The starting design is a nanobody against cytochrome c from a Pseudomonadota bacterium.

Target sequence: MRAASILFALGFGLAAADATAAAPPQFNYILHCQGCHLADGQATPGKIPPLVGAGRFLSVEGGRQFLVRVPGVSLSIIPDDELAELMNWMLYRFSAEDMPADFEPYTAEEVGRYRQDPLVEVETVRAGMLGEYEEL

Starting nanobody: QVQLQESGGGLVQAGGSLRLSCAASGITVNLNTTAWYRQTPGKQRERIAIIAPGGLIDYVDSVKGRFTISRDDAKNTMYLQMNSLIPEDTAVYYCNLFYRSGESSSLFWGRGTQVTVSS

Here is the predicted structure of the unmutated complex.
Amino acid sequence: MRAASILFALGFGLAAADATAAAPPQFNYILHCQGCHLADGQATPGKIPPLVGAGRFLSVEGGRQFLVRVPGVSLSIIPDDELAELMNWMLYRFSAEDMPADFEPYTAEEVGRYRQDPLVEVETVRAGMLGEYEEL
Amino acid sequence: QVQLQESGGGLVQAGGSLRLSCAASGITVNLNTTAWYRQTPGKQRERIAIIAPGGLIDYVDSVKGRFTISRDDAKNTMYLQMNSLIPEDTAVYYCNLFYRSGESSSLFWGRGTQVTVSS
Repeated sequence: MRAASILFALGFGLAAADATAAAPPQFNYILHCQGCHLADGQATPGKIPPLVGAGRFLSVEGGRQFLVRVPGVSLSIIPDDELAELMNWMLYRFSAEDMPADFEPYTAEEVGRYRQDPLVEVETVRAGMLGEYEEL
Repeated sequence: QVQLQESGGGLVQAGGSLRLSCAASGITVNLNTTAWYRQTPGKQRERIAIIAPGGLIDYVDSVKGRFTISRDDAKNTMYLQMNSLIPEDTAVYYCNLFYRSGESSSLFWGRGTQVTVSS
């Protein structure tokens, strides 16, 4: 009787670099956004614009950049990869019916570029873009 | 009227240190999100350090461990301590403050201060 030594070729390629897993979008929404927009993406009455309908900006020139350049987004302490996932999650969760059929998801690289230029005149720009949207 | 005024820029040799100051008037620094940005000619402006009202801090990787953002509440001033400077740190440095009330938000910029790191 020869005992065959079973060599376990279990390639546990456990890289010792798993400490940086991205936080889920819902967690980042609760932590950074829900204080002003509530669980349902609504506005504070008379104070904070709603996330509902934010997808309309994606149909207007400059709107894709605008959604990231809003200071509440651009100045958040959320890493670029998590921020991109959060933007995509929020748009479909709160504005799915407004999304363009050809929407390309945000990427970390893209949001990292746009967020470097936070917008000073948010309400004026927002109103102008919604006016352009209504003309479509 | 809100104003932000940067100071402390200048010429420094590589390996040296500088401390930038951002004095605020008309608004309280520690109650608002504040940040440092820099811009080199021909490149996009970059946020390099940020501090939230609760004291949460973040840095871009290129300055982490070398730069420190802080606040002095008594002086209503934000600081950027820059150590181990390298020529790639040469830029105009801007401070920035994001104010939010329940009705509106506003973003304020300083005028910038030049930092030049010679080799």

All structures and binding outcomes here come from computation, not measurement. Residues are numbered sequentially along each chain, not by an antibody scheme.

The nanobody sits on the target with both framework and loops. Framework Y37 lies against target L75 and P118, and W109 against P118. Binder Q44 hydrogen-bonds to the backbone of target R113, and binder R45 forms a salt bridge with D117. Binder R47 hydrogen-bonds with target S74, S76 and Q116, though it lies near the similarly charged R115.

In CDR2, I50, L56 and D58 gather around target I77, with I50 also reaching L75. In CDR3, F98 covers target P71, G72 and L75, E103 rests on K47, and L107 lies against P118 and V120.

## Mutant 1

Q: Does P53→F, in CDR2, gain or lose affinity relative to the starting design?

A: It gains predicted affinity. Neither proline nor phenylalanine makes steady contact with the target, so direct packing does not explain this. Removing the rigid proline may let the binder settle differently: its T33 now meets target L75, while Y37 loses L75, I50 loses I77 and F98 loses G72. F53 is carried forward.

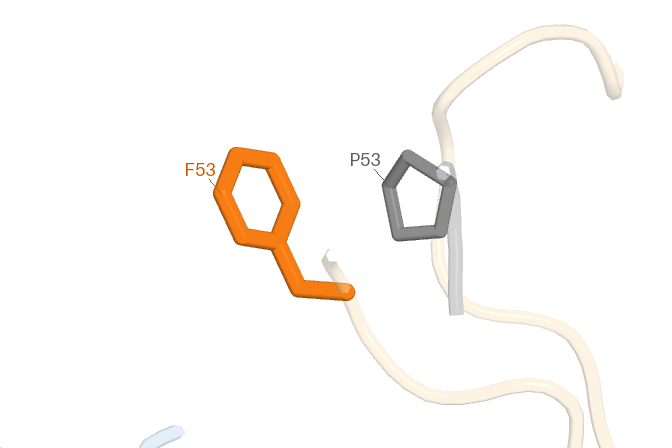
P53→F with the old binder laid onto the new pose and no target residue close enough to draw; close-ups show old side chains in gray, new ones in orange and target residues in blue. Only one of the repeated predictions is pictured each time, with dashes for its possible hydrogen bonds; only those that persist from model to model count as bonds in the text.

## Mutant 2

Q: After T33→Y/R100→E/L107→R, does binding go down?

A: Yes, predicted binding goes down. In CDR1, Y33 keeps threonine's contact with target L75, and in CDR3, E100 newly reaches P71. R107 trades leucine's packing on target P118 and V120 for a salt bridge with D117 and a hydrogen bond to the P118 backbone. Binder F98 picks up P118 and V120, but Y37 and W109 both leave P118. The polar bonds may not repay the disturbed nonpolar packing, though no swap is isolated. All three are dropped.

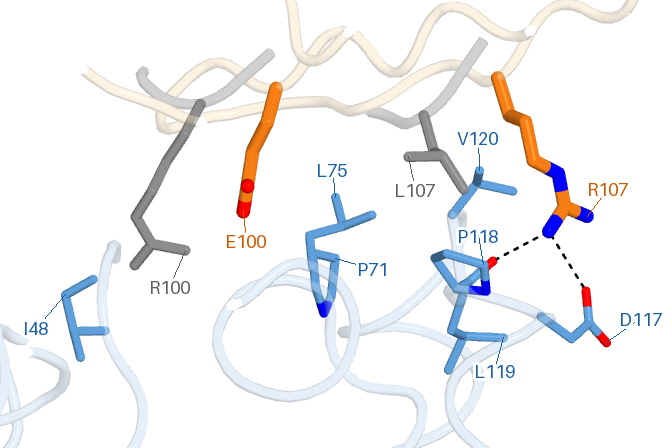
L107→R and R100→E, with target P71, D117, P118 and V120.

## Mutant 3

Q: Is binding preserved, improved or reduced following R100→F?

A: It is preserved in the model. The CDR3 arginine has no steady partner, whereas phenylalanine lies against target I48. The pairing suits two hydrophobic side chains but appears to add little, and R100 stays.

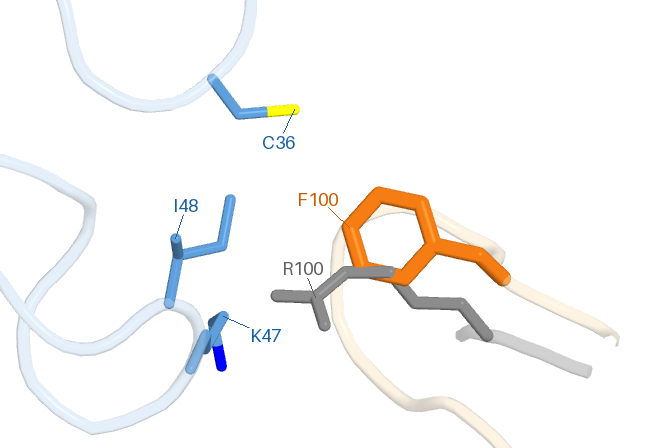
R100→F, with target C36, K47 and I48.

## Mutant 4

Q: Judge L56→F/F98→E/S105→D: does binding drop?

A: Yes, predicted binding drops steeply, and the mutant cannot be placed reliably on the target. Beforehand, binder L56 touches target I77, F98 covers P71 and L75, and S105 only grazes V122 and E123. A carboxylate at 98 would face nonpolar surface, and one at 105 could repel E123. Either might contribute, and none of the swaps is kept.

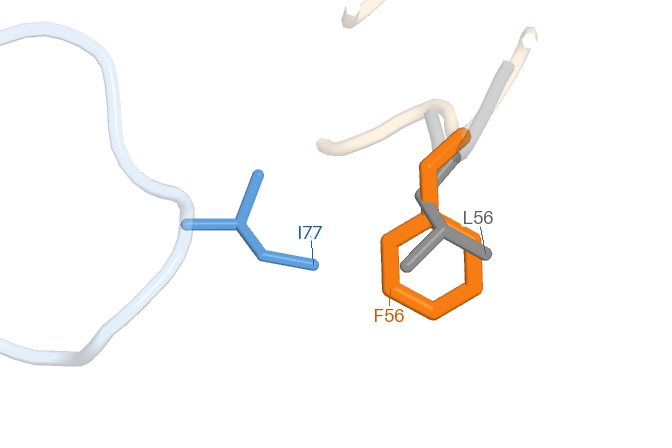
L56→F beside target I77, laid onto the earlier design's pose.

## Mutant 5

Q: Would I50→L/D58→G/F98→L help or hurt the interaction?

A: Neither, really, according to the prediction. Binder L50 extends its contact from target L75 to S76 and I77, while G58, with no side chain, nearly loses I77. L98 holds L75 but gives up P71, and binder Y37 and W109 come off P118. Gains and losses may cancel. The best design so far is unchanged.

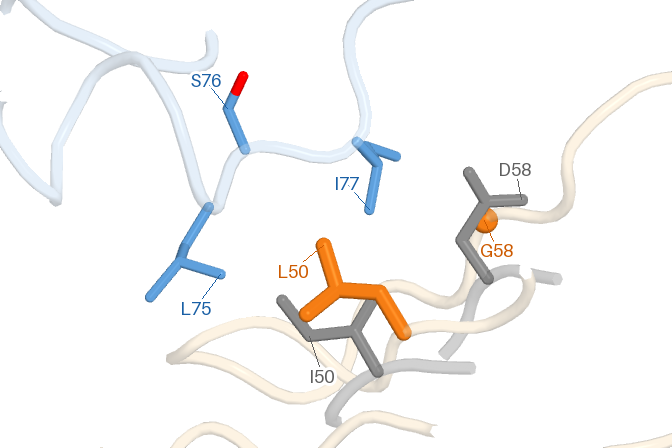
I50→L and D58→G, with target L75, S76 and I77.

## Mutant 6

Q: What is the expected binding outcome of L107→W?

A: Probably greatly diminished binding, with no dependable model of the complex. This CDR3 leucine fits against target P118 and V120. Tryptophan is also hydrophobic, so its bulk and flat shape are the likelier problem. Here a single swap accounts for the predicted loss, and L107 stays.

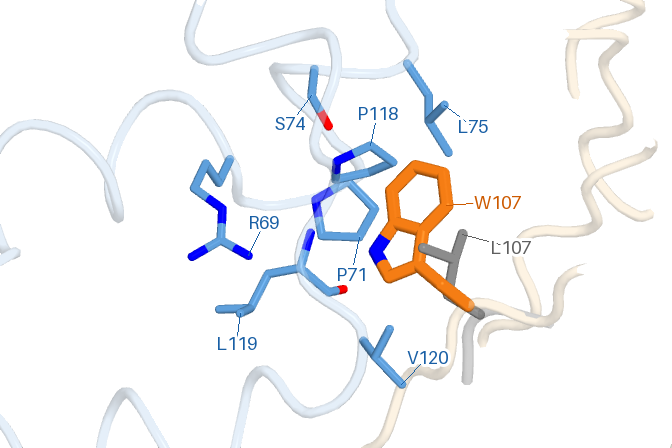
L107→W laid onto the earlier design's pose, with target P71, L75, P118 and V120.

## Mutant 7

Q: Does G102→W gain or lose affinity against the best design so far?

A: Neither gain nor loss is predicted. The CDR3 glycine just brushes target K47, and tryptophan only skims G35, T44, K47 and I48. Meanwhile, binder Y37 replaces T33 against target L75. The large ring seems to find no snug site, and it is not adopted.

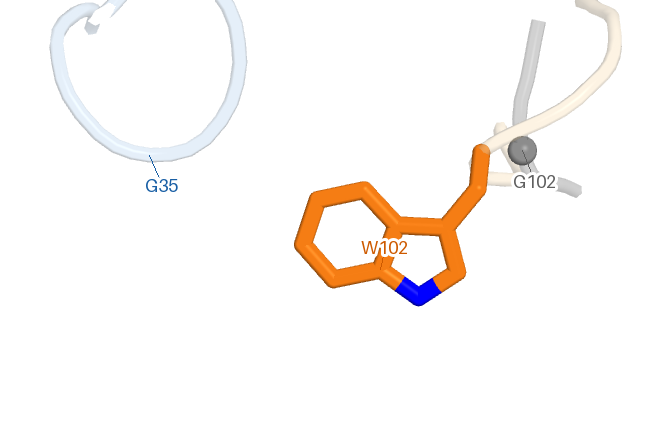
G102→W near target G35, with the old binder laid onto the new pose.

## Mutant 8

Q: After F98→M/G102→Y/E103→K, all in CDR3, does binding go down?

A: Yes, it goes far down in the prediction, leaving no trustworthy arrangement to inspect. Methionine removes the ring that covers target P71 and L75. Lysine replaces a glutamate lying against target G46 and K47, which could put two positive charges together. Tyrosine adds bulk where glycine hardly touches K47. The effects cannot be separated, and all three swaps are discarded.

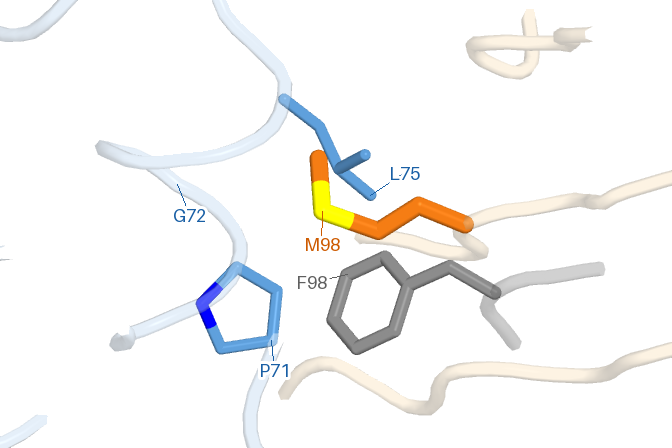
F98→M, with target P71, G72 and L75.

## Mutant 9

Q: Is binding preserved, improved or reduced following L56→R/F98→W/G102→P?

A: It is predicted to improve. Binder W98 keeps target P71 and L75 and regains G72, plausibly because its broader ring covers more of the patch. R56 lies against target I77 as leucine does, perhaps using the nonpolar stem of its side chain. P102 only brushes K47 and I48 but may stiffen CDR3. No swap can claim the gain alone, and all three join F53 in the best design so far.

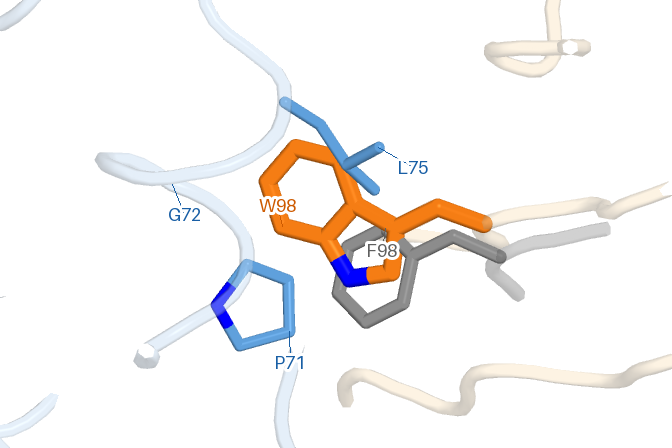
F98→W, with target P71, G72 and L75.

## Mutant 10

Q: Judge R56→K/D58→P/L107→K: does binding drop?

A: Yes, computed binding drops sharply, and the binder's placement becomes uncertain. Binder R56 and D58 both contact target I77 beforehand. Lysine preserves the charge at 56, but proline could distort the backbone at 58. K107 brings a charge to where leucine meets the nonpolar P118 and V120. These are possible causes only, and the mutant is set aside.

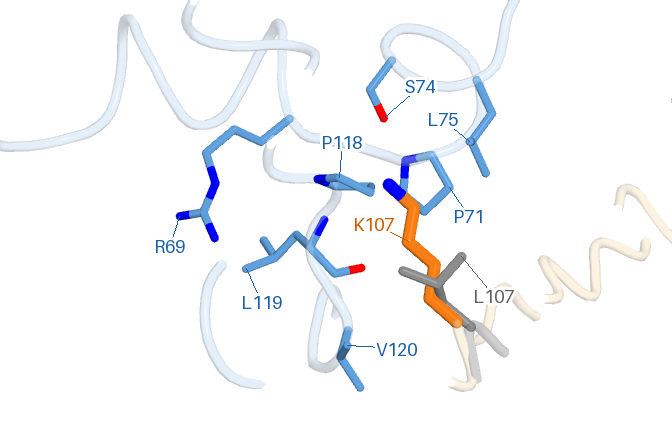
L107→K laid onto the earlier design's pose, with target P118, L119 and V120.

## Mutant 11

Q: Would A52→G/D58→Y/E103→R help or hurt the interaction?

A: The model says they hurt. In CDR2, G52 grazes target I77 just as alanine does, and Y58 retains aspartate's contact there. The visible change is at binder 103, where arginine scarcely reaches the target K47 that glutamate rests on. Repulsion between positive charges is a reasonable inference, though not isolated. None is carried forward.

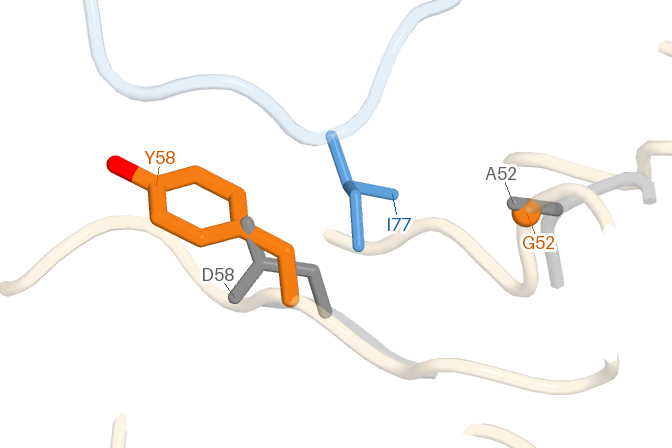
D58→Y and A52→G, with target I77.

## Mutant 12

Q: What is the expected binding outcome of A52→L?

A: Probably unchanged binding. Leucine turns a glancing touch on target I77 into real packing. Binder R47 also gains packing and a backbone hydrogen bond with target L75, and L107 reaches P71. The contacts do not explain why these additions bring no clear benefit. A52 stays.

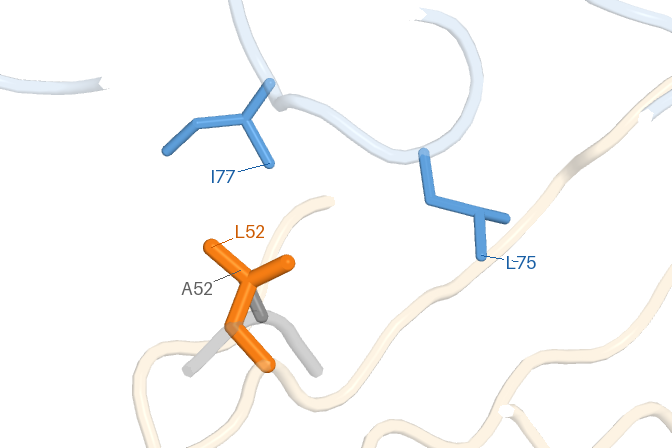
A52→L, with target L75 and I77.

## Mutant 13

Q: Does R56→Y/D58→V/W98→P gain or lose affinity?

A: It loses much of its predicted affinity, and no credible binding position emerges. Two swaps alter the binder's contacts with target I77. The third replaces the broad ring over P71, G72 and L75 with a small, backbone-constraining proline. That is a likely cause but not a demonstrated one. The best design so far stands.

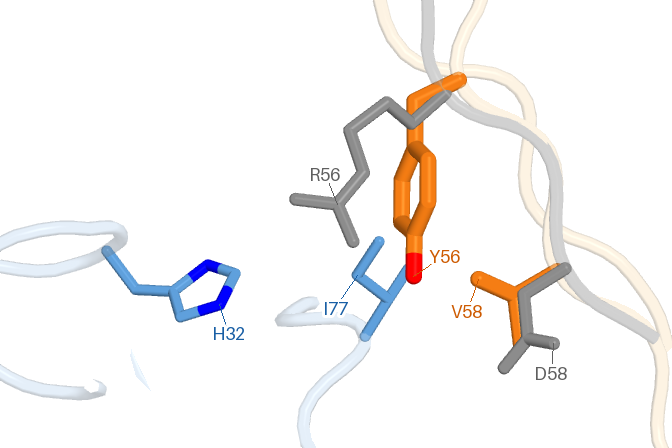
R56→Y and D58→V laid onto the earlier design's pose, with target H32 and I77.

## Mutant 14

Q: After P102→D, does binding go down?

A: No, predicted binding stays level. Proline lightly touches target K47 and I48, while aspartate brushes only I48 and forms no salt bridge with the lysine. Proline's rigidity therefore seems inessential, though P102 is retained.

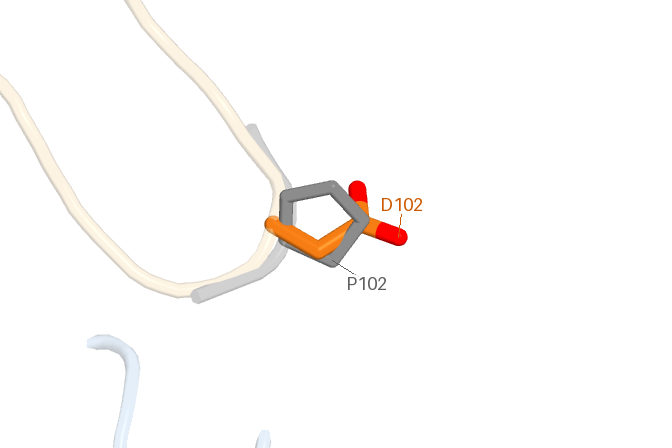
P102→D, with no target residue close enough to draw.

## Mutant 15

Q: Is binding preserved, improved or reduced following N96→W/P102→H/L107→I?

A: It is heavily reduced in the prediction, with no reliable docking. Binder N96 hardly touches target L75, but tryptophan there could crowd the interface. Isoleucine branches closer to the backbone than leucine and may fit P118 and V120 less well. Position 102, near K47 and I48, has tolerated other swaps, making histidine a weaker suspect. None is kept.

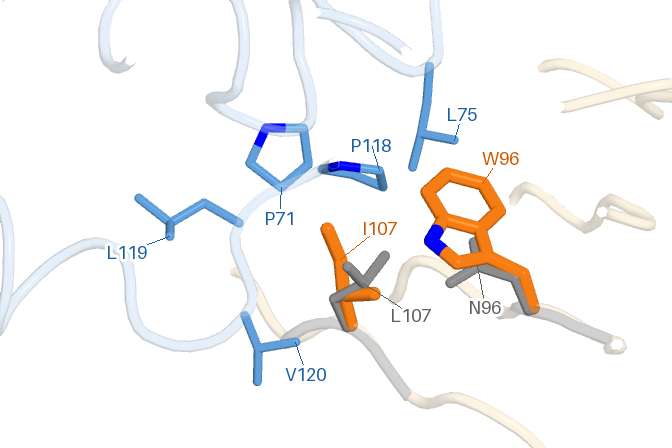
L107→I and N96→W laid onto the earlier design's pose, with target L75, P118 and V120.

## The resulting design

The best design overall is mutant 9, which carries P53→F/L56→R/F98→W/G102→P. Its interface is confidently modelled, and it is predicted to bind far better than the start.

Final nanobody: QVQLQESGGGLVQAGGSLRLSCAASGITVNLNTTAWYRQTPGKQRERIAIIAFGGRIDYVDSVKGRFTISRDDAKNTMYLQMNSLIPEDTAVYYCNLWYRSPESSSLFWGRGTQVTVSS

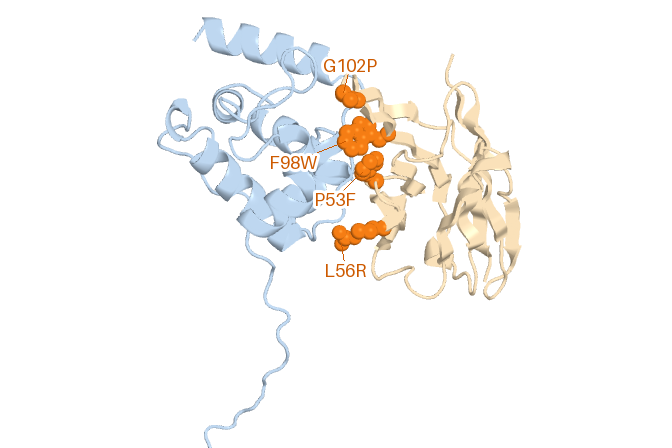
The final complex, with the target in pale blue, the binder in pale orange and side chains that differ from the start as orange spheres.

## What this target wants

The predictions favor covering two largely nonpolar patches. At target P71, G72 and L75, they favor a large ring at binder 98, with T33 and I50 also meeting L75, although leucine at 98 is tolerated in one combination. At target P118 and V120, they favor leucine at 107, with Y37 and W109 alongside on P118. Every mutant replacing L107 fares worse, though only tryptophan is tested alone.

Binder Q44 and R47 supply backbone hydrogen bonds and are never varied. R56 and D58 flank target I77, and E103 suits the positive K47. Phenylalanine is favored over proline at 53 despite making no steady contact, whereas extra hydrophobic bulk at 52, 100 or 102 brings no clear predicted gain.

Above all, the predictions argue against tryptophan at 107. More tentatively, since these swaps come in combinations, they disfavor a positive charge at 103 or 107, and glutamate, methionine or proline at 98.